The binder covers a patch of the DUF5655 domain-containing protein made of a lysine-rich loop, a second loop rich in histidine and glycine, and neighboring strands that carry tyrosines and charged side chains.

Target sequence: DDAEEQLPQGHLSDKSDERFFTVRPKFLSLYNNLVDEILKLNSDITVTAKKVYIKFMLGKKYLFTIDCNNSEIIVYLCAKPGQIEDPKKILKDVSATGHHGLGDLRFNLNDSEQIPLICEFVNQVINL

Starting binder, a helical miniprotein of 90 residues: MTIREQLDKIFDLLDEFWEIQNGKPANFKAYLKDKIKGMSDYDVAEVIYDALEDLGEPNPEKKEEVDELKELLKNGKYKELIEALREAVQ

This is the structural model for those sequences.
């Protein structure tokens, strides 16, 4: 938020932009489609690329974070098991598994046809 | 001790600190081990800063303590951060 915080001198981030997907360019288009649909849910949602994950927030409320592996975009929803209606049990409880970023419920995204379902889950997180 | 060695100790202690604060495993060091290979010391410090921010911002009761740790890191006071974390995880 405030850019006034000081970190040790030197280059702290050359990876803040689209460089998160440079090593996995096949997911860049899928990621961009996801972002477009997420911002339609609420235009005030902010997207911040960090060194090792991408953070989606509404004001101070954490919505989800994103990581990526060789197979998929990994979405970590910032909700507890039981807070999200998920009758098909798509979301995996990862609260006992270490990962960077926030979010106890994992969604594996590898196909743009999954995006409406992710948006449904994110809309539920927004309303928590 | 080199800066990288101090940052490595901070990662060890951060896992313990986060686990105590949240009551569940964090495993930051194991999760990030391969992701931070090749990063500069300053980039690694930023990863640690982001982890501390994610701990403090959603937890108002912890935010004051976490902000003190972030200040030590921001000012490059890695030895003091190590000692503060050691005290916090005892």
């Amino acid at each position: 938020d405030d850019a006034e915080e000081q970190l040790p001198q030197g280059h702290l981030s050359d990876k803040s932009d689209e460089r998160f997907f440079t090593v996995r360019p096949k997911f860049l288009s899928l990621y961009n489609n996801l972002v477009d649909e997420i911002l339609k849910l609420n235009s005030d949602i902010t997207v911040t690329a960090k060194k090792v994950y991408i953070k989606f927030m509404l004001g101070k409320k954490y919505l989800f974070t994103i990581d990526c592996n060789n197979s998929e975009i990994i979405v970590y929803l910032c909700a507890k098991p039981g807070q999200i209606e998920d009758p098909k049990k798509i979301l995996k409880d990862v609260s006992a598994t270490g990962h960077h970023g926030l979010g106890d419920l994992r969604f594996n995204l590898n196909d743009s046809e999954q995006i409406p379902l992710i948006c449904e889950f994110v809309n539920q997180v927004i309303n928590l | 001790m080199t800066i990288r060695e101090q940052l490595d100790k901070i990662f060890d202690l951060l896992d313990e600190f986060w686990e105590i604060q949240n009551g569940k495993p964090a495993n930051f060091k194991a999760y990030l081990k391969d992701k931070i290979k090749g990063m500069s010391d300053y980039d690694v410090a930023e990863v640690i800063y982001d982890a501390l921010e994610d701990l403090g911002e959603p937890n108002p009761e912890k935010k004051e303590e976490v902000d003190e740790l972030k200040e030590l890191l921001k000012n490059g006071k890695y030895k003091e951060l190590i000692e503060a974390l050691r005290e916090a995880v005892q």

The binder's third helix sets acidic residues against target Lys50, Lys51 and Lys55, while its second helix gathers around target Val52 and His100. All structures and binding effects here are computed estimates that only experiments could confirm. Each variant is built from, and compared with, the best design so far, called the parent.

## Variant 1: Leu32Phe

At a glance, Leu32Phe seems neutral for predicted binding. Both side chains rest against target Val52 and His100 from the second helix. New contacts from binder Trp18 to target Gly101 and binder Asn27 to target Thr97 bring no clear benefit, so leucine stays.

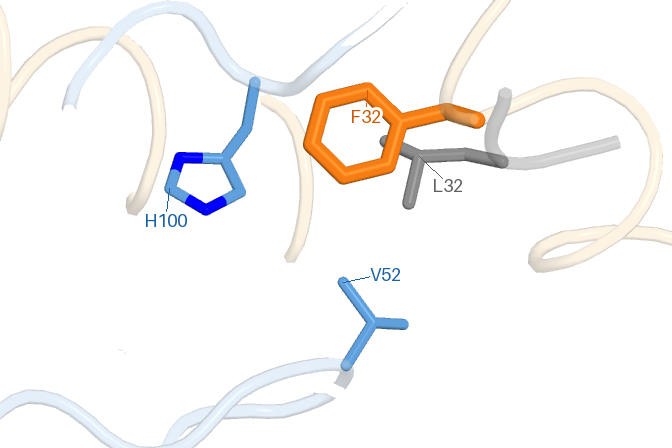
Leu32Phe beside target Val52 and His100, with the old side chain gray, the new one orange and target residues blue. Dashes in these pictures mark polar contacts in a single prediction; the text counts only contacts that most of the models share.

## Variant 2: Asp43Tyr and Lys74Asn

There is reason to expect that Asp43Tyr with Lys74Asn weakens binding. In the parent, Asp43 forms a salt bridge with target Lys51, and Lys74 touches target Leu7. The variant cannot be placed reliably on the target and is dropped. Losing the charge pair is one plausible cause.

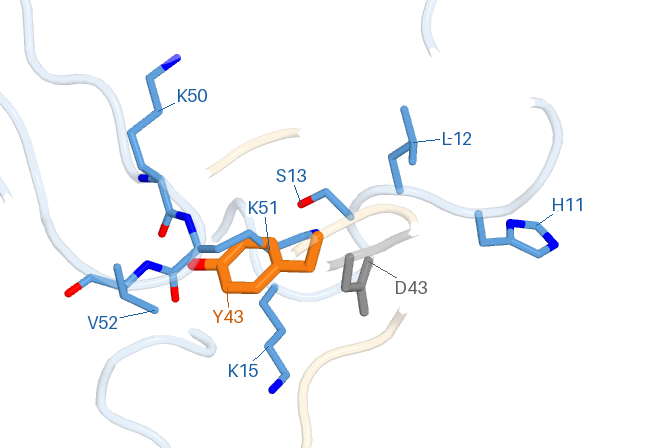
Asp43Tyr laid onto the parent's pose, near target Lys50, Lys51 and Val52.

## Variant 3: Glu46Tyr and Asp54Val

Where Glu46Tyr and Asp54Val are made, predicted affinity falls sharply. Binder Glu46 pairs with target Lys51, while Asp54 pairs with target Lys55 and hydrogen-bonds to target Tyr53 and Tyr62. No dependable complex emerges, perhaps because the third helix loses two charges facing lysines. The parent stays.

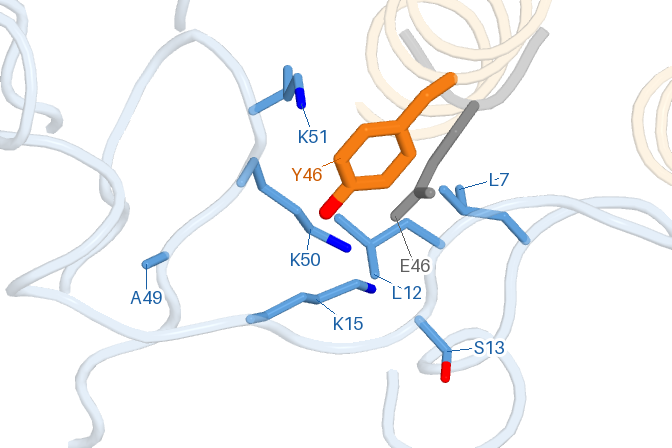
Glu46Tyr near target Leu12, Lys50 and Lys51.

## Variant 4: Tyr49Trp and Glu53Asp

Tyr49Trp with Glu53Asp seems to hurt modelled binding. The parent's Tyr49 lies against target Leu7, and its Glu53 reaches target Lys50 and Lys55. A bulkier ring or shorter acid might fit poorly, but the variant's placement is too uncertain to tell. Neither is kept.

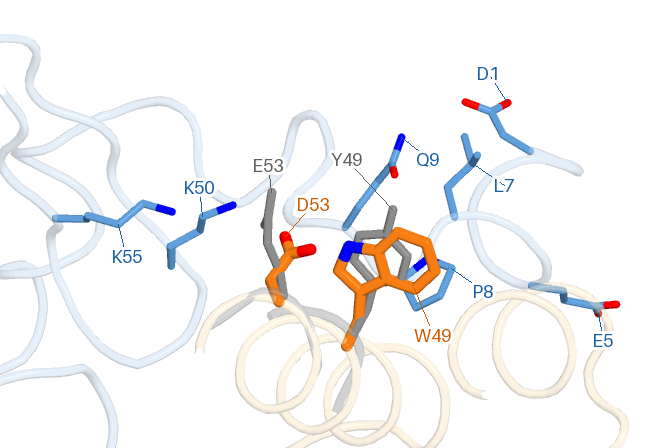
Tyr49Trp and Glu53Asp with target Leu7, Lys50 and Lys55.

## Variant 5: Tyr78Asn

Tyr78Asn is expected to make binding much weaker. Binder Tyr78, in the fifth helix, has no lasting target contact, so the interface offers no explanation. The variant finds no convincing binding position and is discarded; the ring may support the binder's own fold.

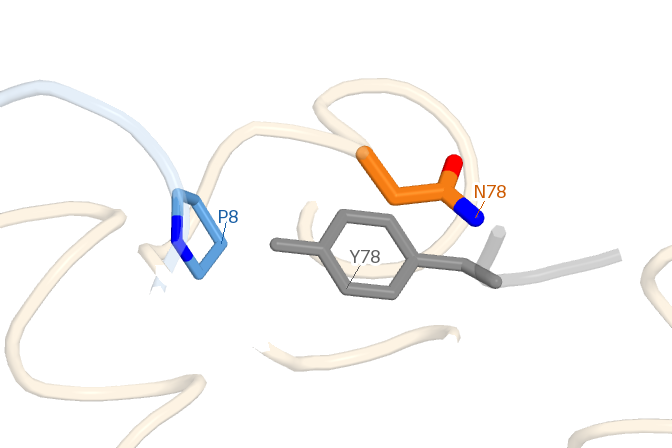
Tyr78Asn laid onto the parent's pose, with target Pro8.

## Variant 6: Tyr78Phe

With Tyr78Phe, predicted affinity is roughly preserved. Phenylalanine likewise makes no steady contact with the target. Set beside the asparagine result, this suggests that the ring matters more than its hydroxyl. The parent retains tyrosine.

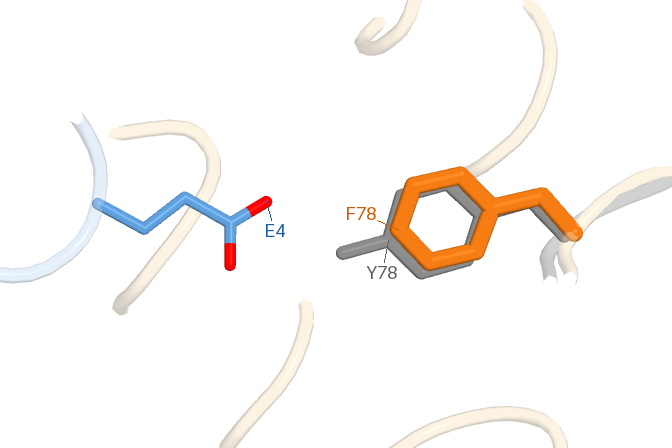
Tyr78Phe with target Glu4, the parent laid onto the variant's pose.

## Variant 7: Tyr42Glu and Pro60Glu

Tyr42Glu with Pro60Glu seems to help predicted binding. Binder position 42 gives up its packing against target Pro8 and Gly10, binder Tyr49 leaves target Leu7, and neither glutamate holds a target contact, so contacts do not explain the gain. Extra negative charge may suit the lysine-rich surface, or replacing Pro60 may help the fourth helix. This variant becomes the parent.

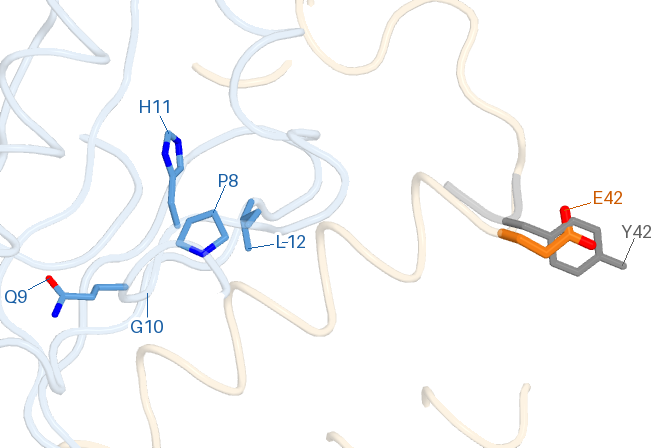
Tyr42Glu near target Pro8, Gln9 and Gly10.

## Variant 8: Asp15Asn and Pro58Gly

There is reason to expect much weaker binding from Asp15Asn with Pro58Gly. Binder position 15, in the first helix, has no steady target contact either way. Glycine loses the loop proline's packing against target Tyr62 and Leu102 and may loosen the backbone. Although binder Asp50 gains a hydrogen bond to the backbone of target Lys51, the pair is dropped.

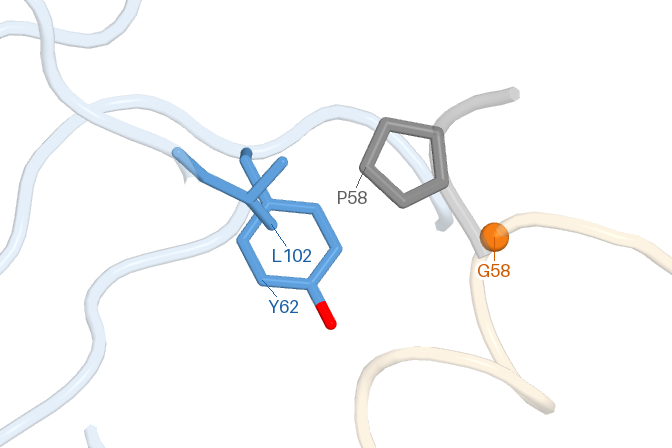
Pro58Gly beside target Tyr62 and Leu102.

## Variant 9: Tyr31Arg and Asp43Glu

Where Tyr31Arg and Asp43Glu are made, computed affinity drops steeply. Binder Glu43 preserves the salt bridge to target Lys51. Arg31 meets target Gly98 and His99 and forms a backbone hydrogen bond with target His100, but the tyrosine's bond to target Asp67 disappears, and binder Phe28 leaves His100. That rearrangement is the likelier cause, though it is not isolated. The parent stands.

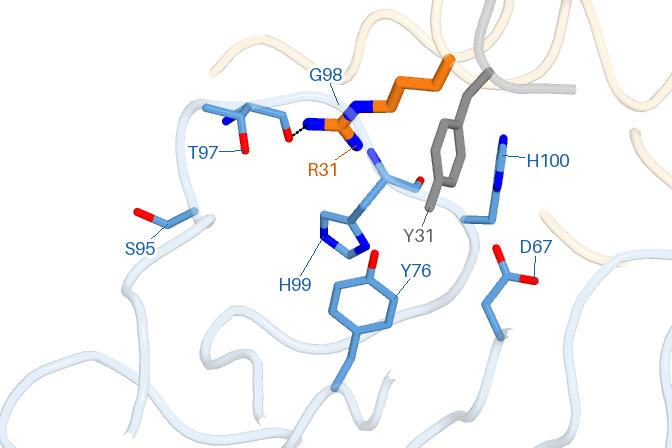
Tyr31Arg among target Asp67, Gly98, His99 and His100.

## Variant 10: Phe28Met

Phe28Met appears to help modelled binding. Both residues lean on target His100 from the second helix, so the partner is unchanged. Flexible methionine may settle against the histidine more easily than a rigid ring does. Met28 is carried forward.

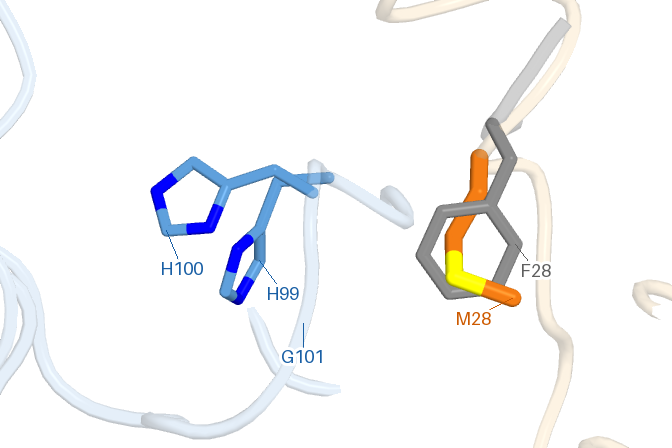
Phe28Met beside target His99, His100 and Gly101.

## Variant 11: Met39Tyr and Glu57Val

Met39Tyr with Glu57Val is expected to weaken binding greatly. In a binder loop, Tyr39 keeps methionine's contact with target Lys51, adds a hydrogen bond to its backbone and reaches target Val52. Binder Val57 presses on target Tyr62, which glutamate only grazed, while binder Pro58 loses that partner. The lost charge or proline contact may outweigh the additions, and both mutations are dropped.

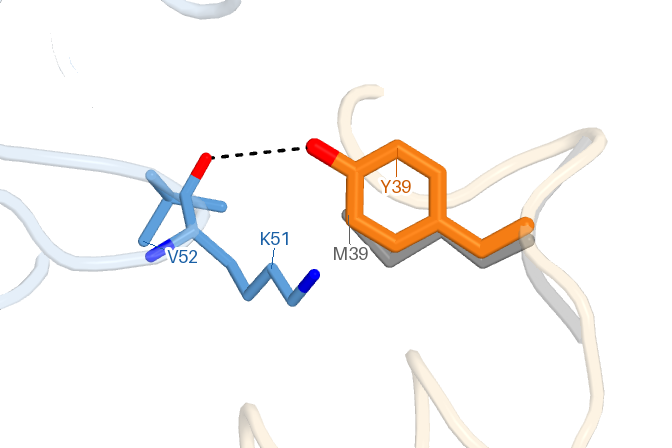
Met39Tyr beside target Lys51 and Val52.

## Variant 12: Asp50Glu and Glu53Lys

With Asp50Glu and Glu53Lys, predicted affinity plunges. Both original acids pair with target Lys50, and Glu53 also with target Lys55. No trustworthy arrangement is found, but a lysine facing lysines would plausibly be repelled, and the longer acid may also contribute. The parent is unchanged.

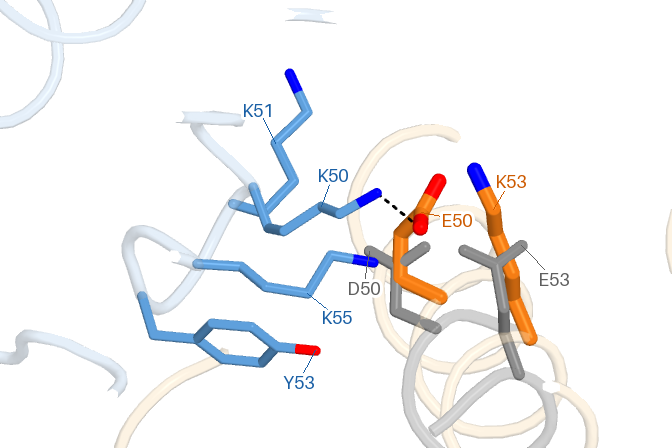
Asp50Glu and Glu53Lys with target Lys50, Lys51, Tyr53 and Lys55.

## Variant 13: Met28Asn and Asp54Glu

Met28Asn with Asp54Glu seems to hurt computed binding badly. The variant's position is unresolved, and it is set aside. Asparagine may cover target His100 less well than methionine, while glutamate's extra carbon may misalign the bonds that binder Asp54 makes to target Tyr53, Lys55 and Tyr62.

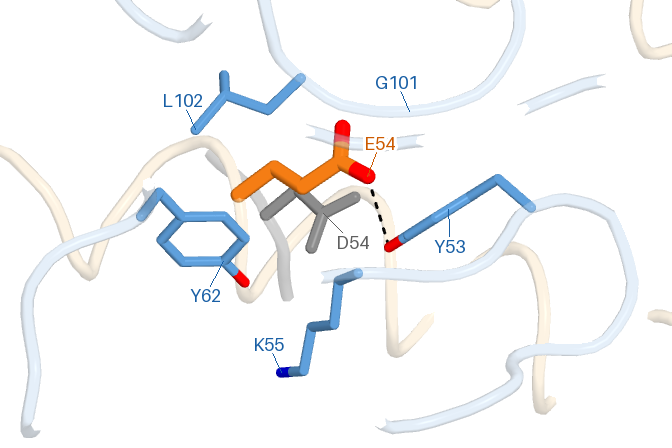
Asp54Glu with target Tyr53, Lys55 and Tyr62.

## Variant 14: Leu32Met and Asp54Thr

There is reason to expect that Leu32Met with Asp54Thr makes binding far weaker. Binder Met32 keeps target His100 but loses Val52. Thr54 retains only target Leu102, giving up the salt bridge and both hydrogen bonds, and binder Trp18 and Met28 lose their packing too. Binder Glu57 picks up target Lys55 and Tyr62, apparently without compensating. Neither mutation survives.

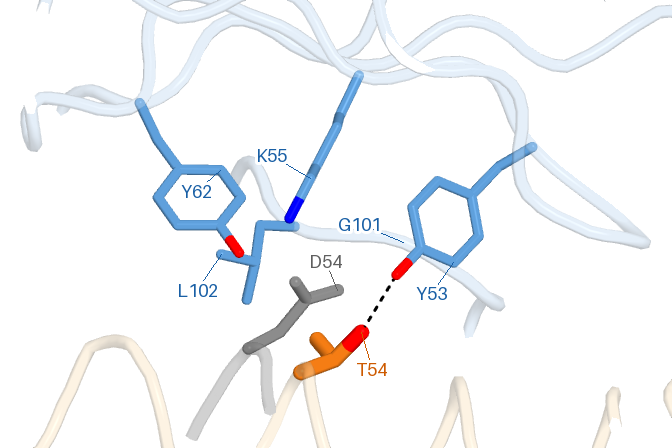
Asp54Thr with target Tyr53, Lys55, Tyr62 and Leu102.

## Variant 15: Tyr31Leu

Where Tyr31Leu is made, modelled affinity slips. The parent's tyrosine hydrogen-bonds to target Asp67 and Tyr76 and lies against His99 and His100, whereas leucine only touches target Gly98 and His99. As with arginine, the Asp67 bond goes, suggesting that a ring tipped with a hydroxyl suits this site. Tyr31 stays.

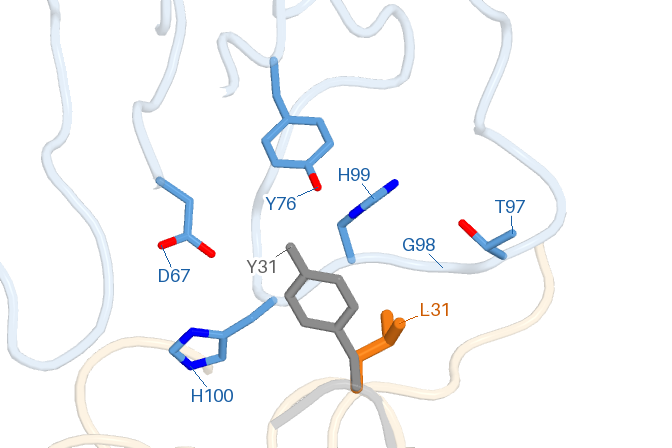
Tyr31Leu among target Asp67, Tyr76, His99 and His100.

## Variant 16: Met28Lys and Met39Leu

Met28Lys with Met39Leu seems to improve predicted binding. Binder Lys28 still lies along target His100 and adds hydrogen bonds to the backbone of target His99 and Gly101. Leu39 only brushes target Lys51 and Val52, where methionine packed against Lys51. Elsewhere, binder Val47 gains target His100 while binder Lys35 loses target Val52, among other shifts. The new hydrogen bonds are an appealing explanation, but neither mutation is tested alone. Both enter the parent.

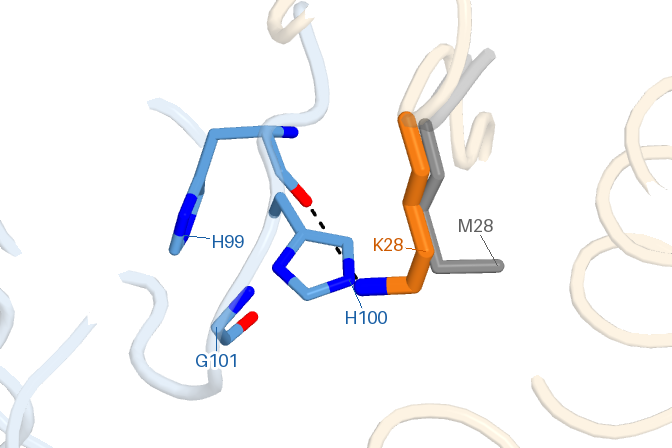
Met28Lys beside target His99, His100 and Gly101.

## Variant 17: Ala26Thr and Asp50Glu

Ala26Thr with Asp50Glu is expected to leave binding much weaker. The parent's loop residue Ala26 shares a backbone hydrogen bond with target His99, and its Asp50 meets target Lys50 and Tyr53. The variant has no reliable placement and is dropped. Asp50Glu has now appeared in two unfavorable pairs, casting suspicion on the longer acid, although branched threonine could also distort the loop.

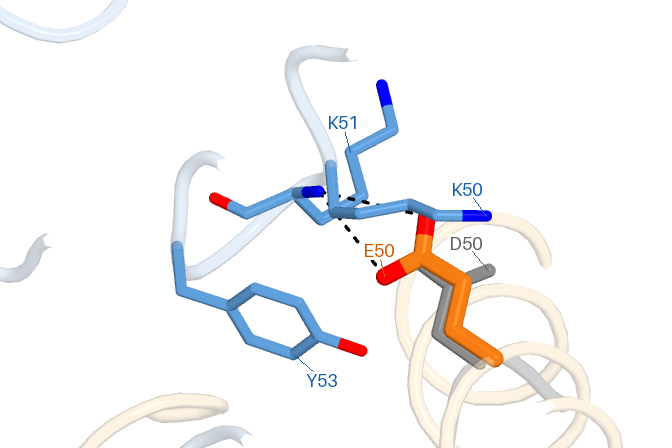
Asp50Glu with target Lys50, Lys51 and Tyr53.

## The final design and what the target favors

Variant 16 is the best overall and is predicted to bind far better than the start. Relative to the start, it carries Phe28Lys, Met39Leu, Tyr42Glu and Pro60Glu.

Final sequence: MTIREQLDKIFDLLDEFWEIQNGKPANKKAYLKDKIKGLSDEDVAEVIYDALEDLGEPNEEKKEEVDELKELLKNGKYKELIEALREAVQ

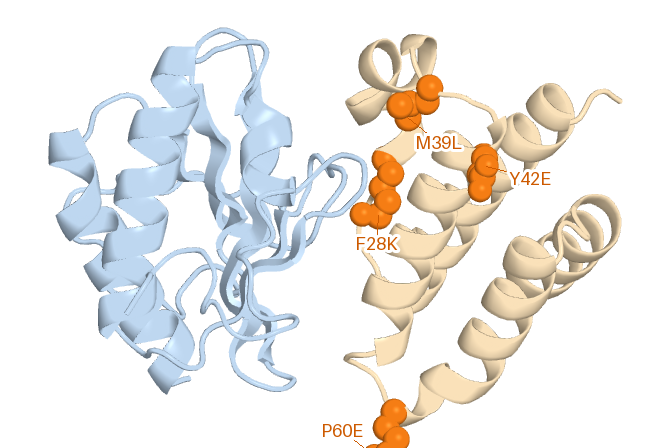
The final complex, with the target pale blue, the binder pale orange and side chains that differ from the start as orange spheres.

The predictions favor an acidic third helix, with binder Asp43, Glu46, Asp50, Glu53 and Asp54 facing target Lys50, Lys51 and Lys55. Every variant that alters one of these fares worse, even when charge is conserved. Length may therefore matter too, though each of those variants carries a second mutation.

Around target His100, the predictions favor side chains that both pack and hydrogen-bond: tyrosine at binder position 31 and lysine at 28, the latter tested only alongside Leu39. Methionine also outperforms phenylalanine at 28, while position 32 accepts leucine or phenylalanine. The models further support keeping binder Ala26, Pro58 and an aromatic ring at 78. They argue against placing positive charge opposite the target's lysines, or trading the binder's established polar bonds for hydrophobic bulk.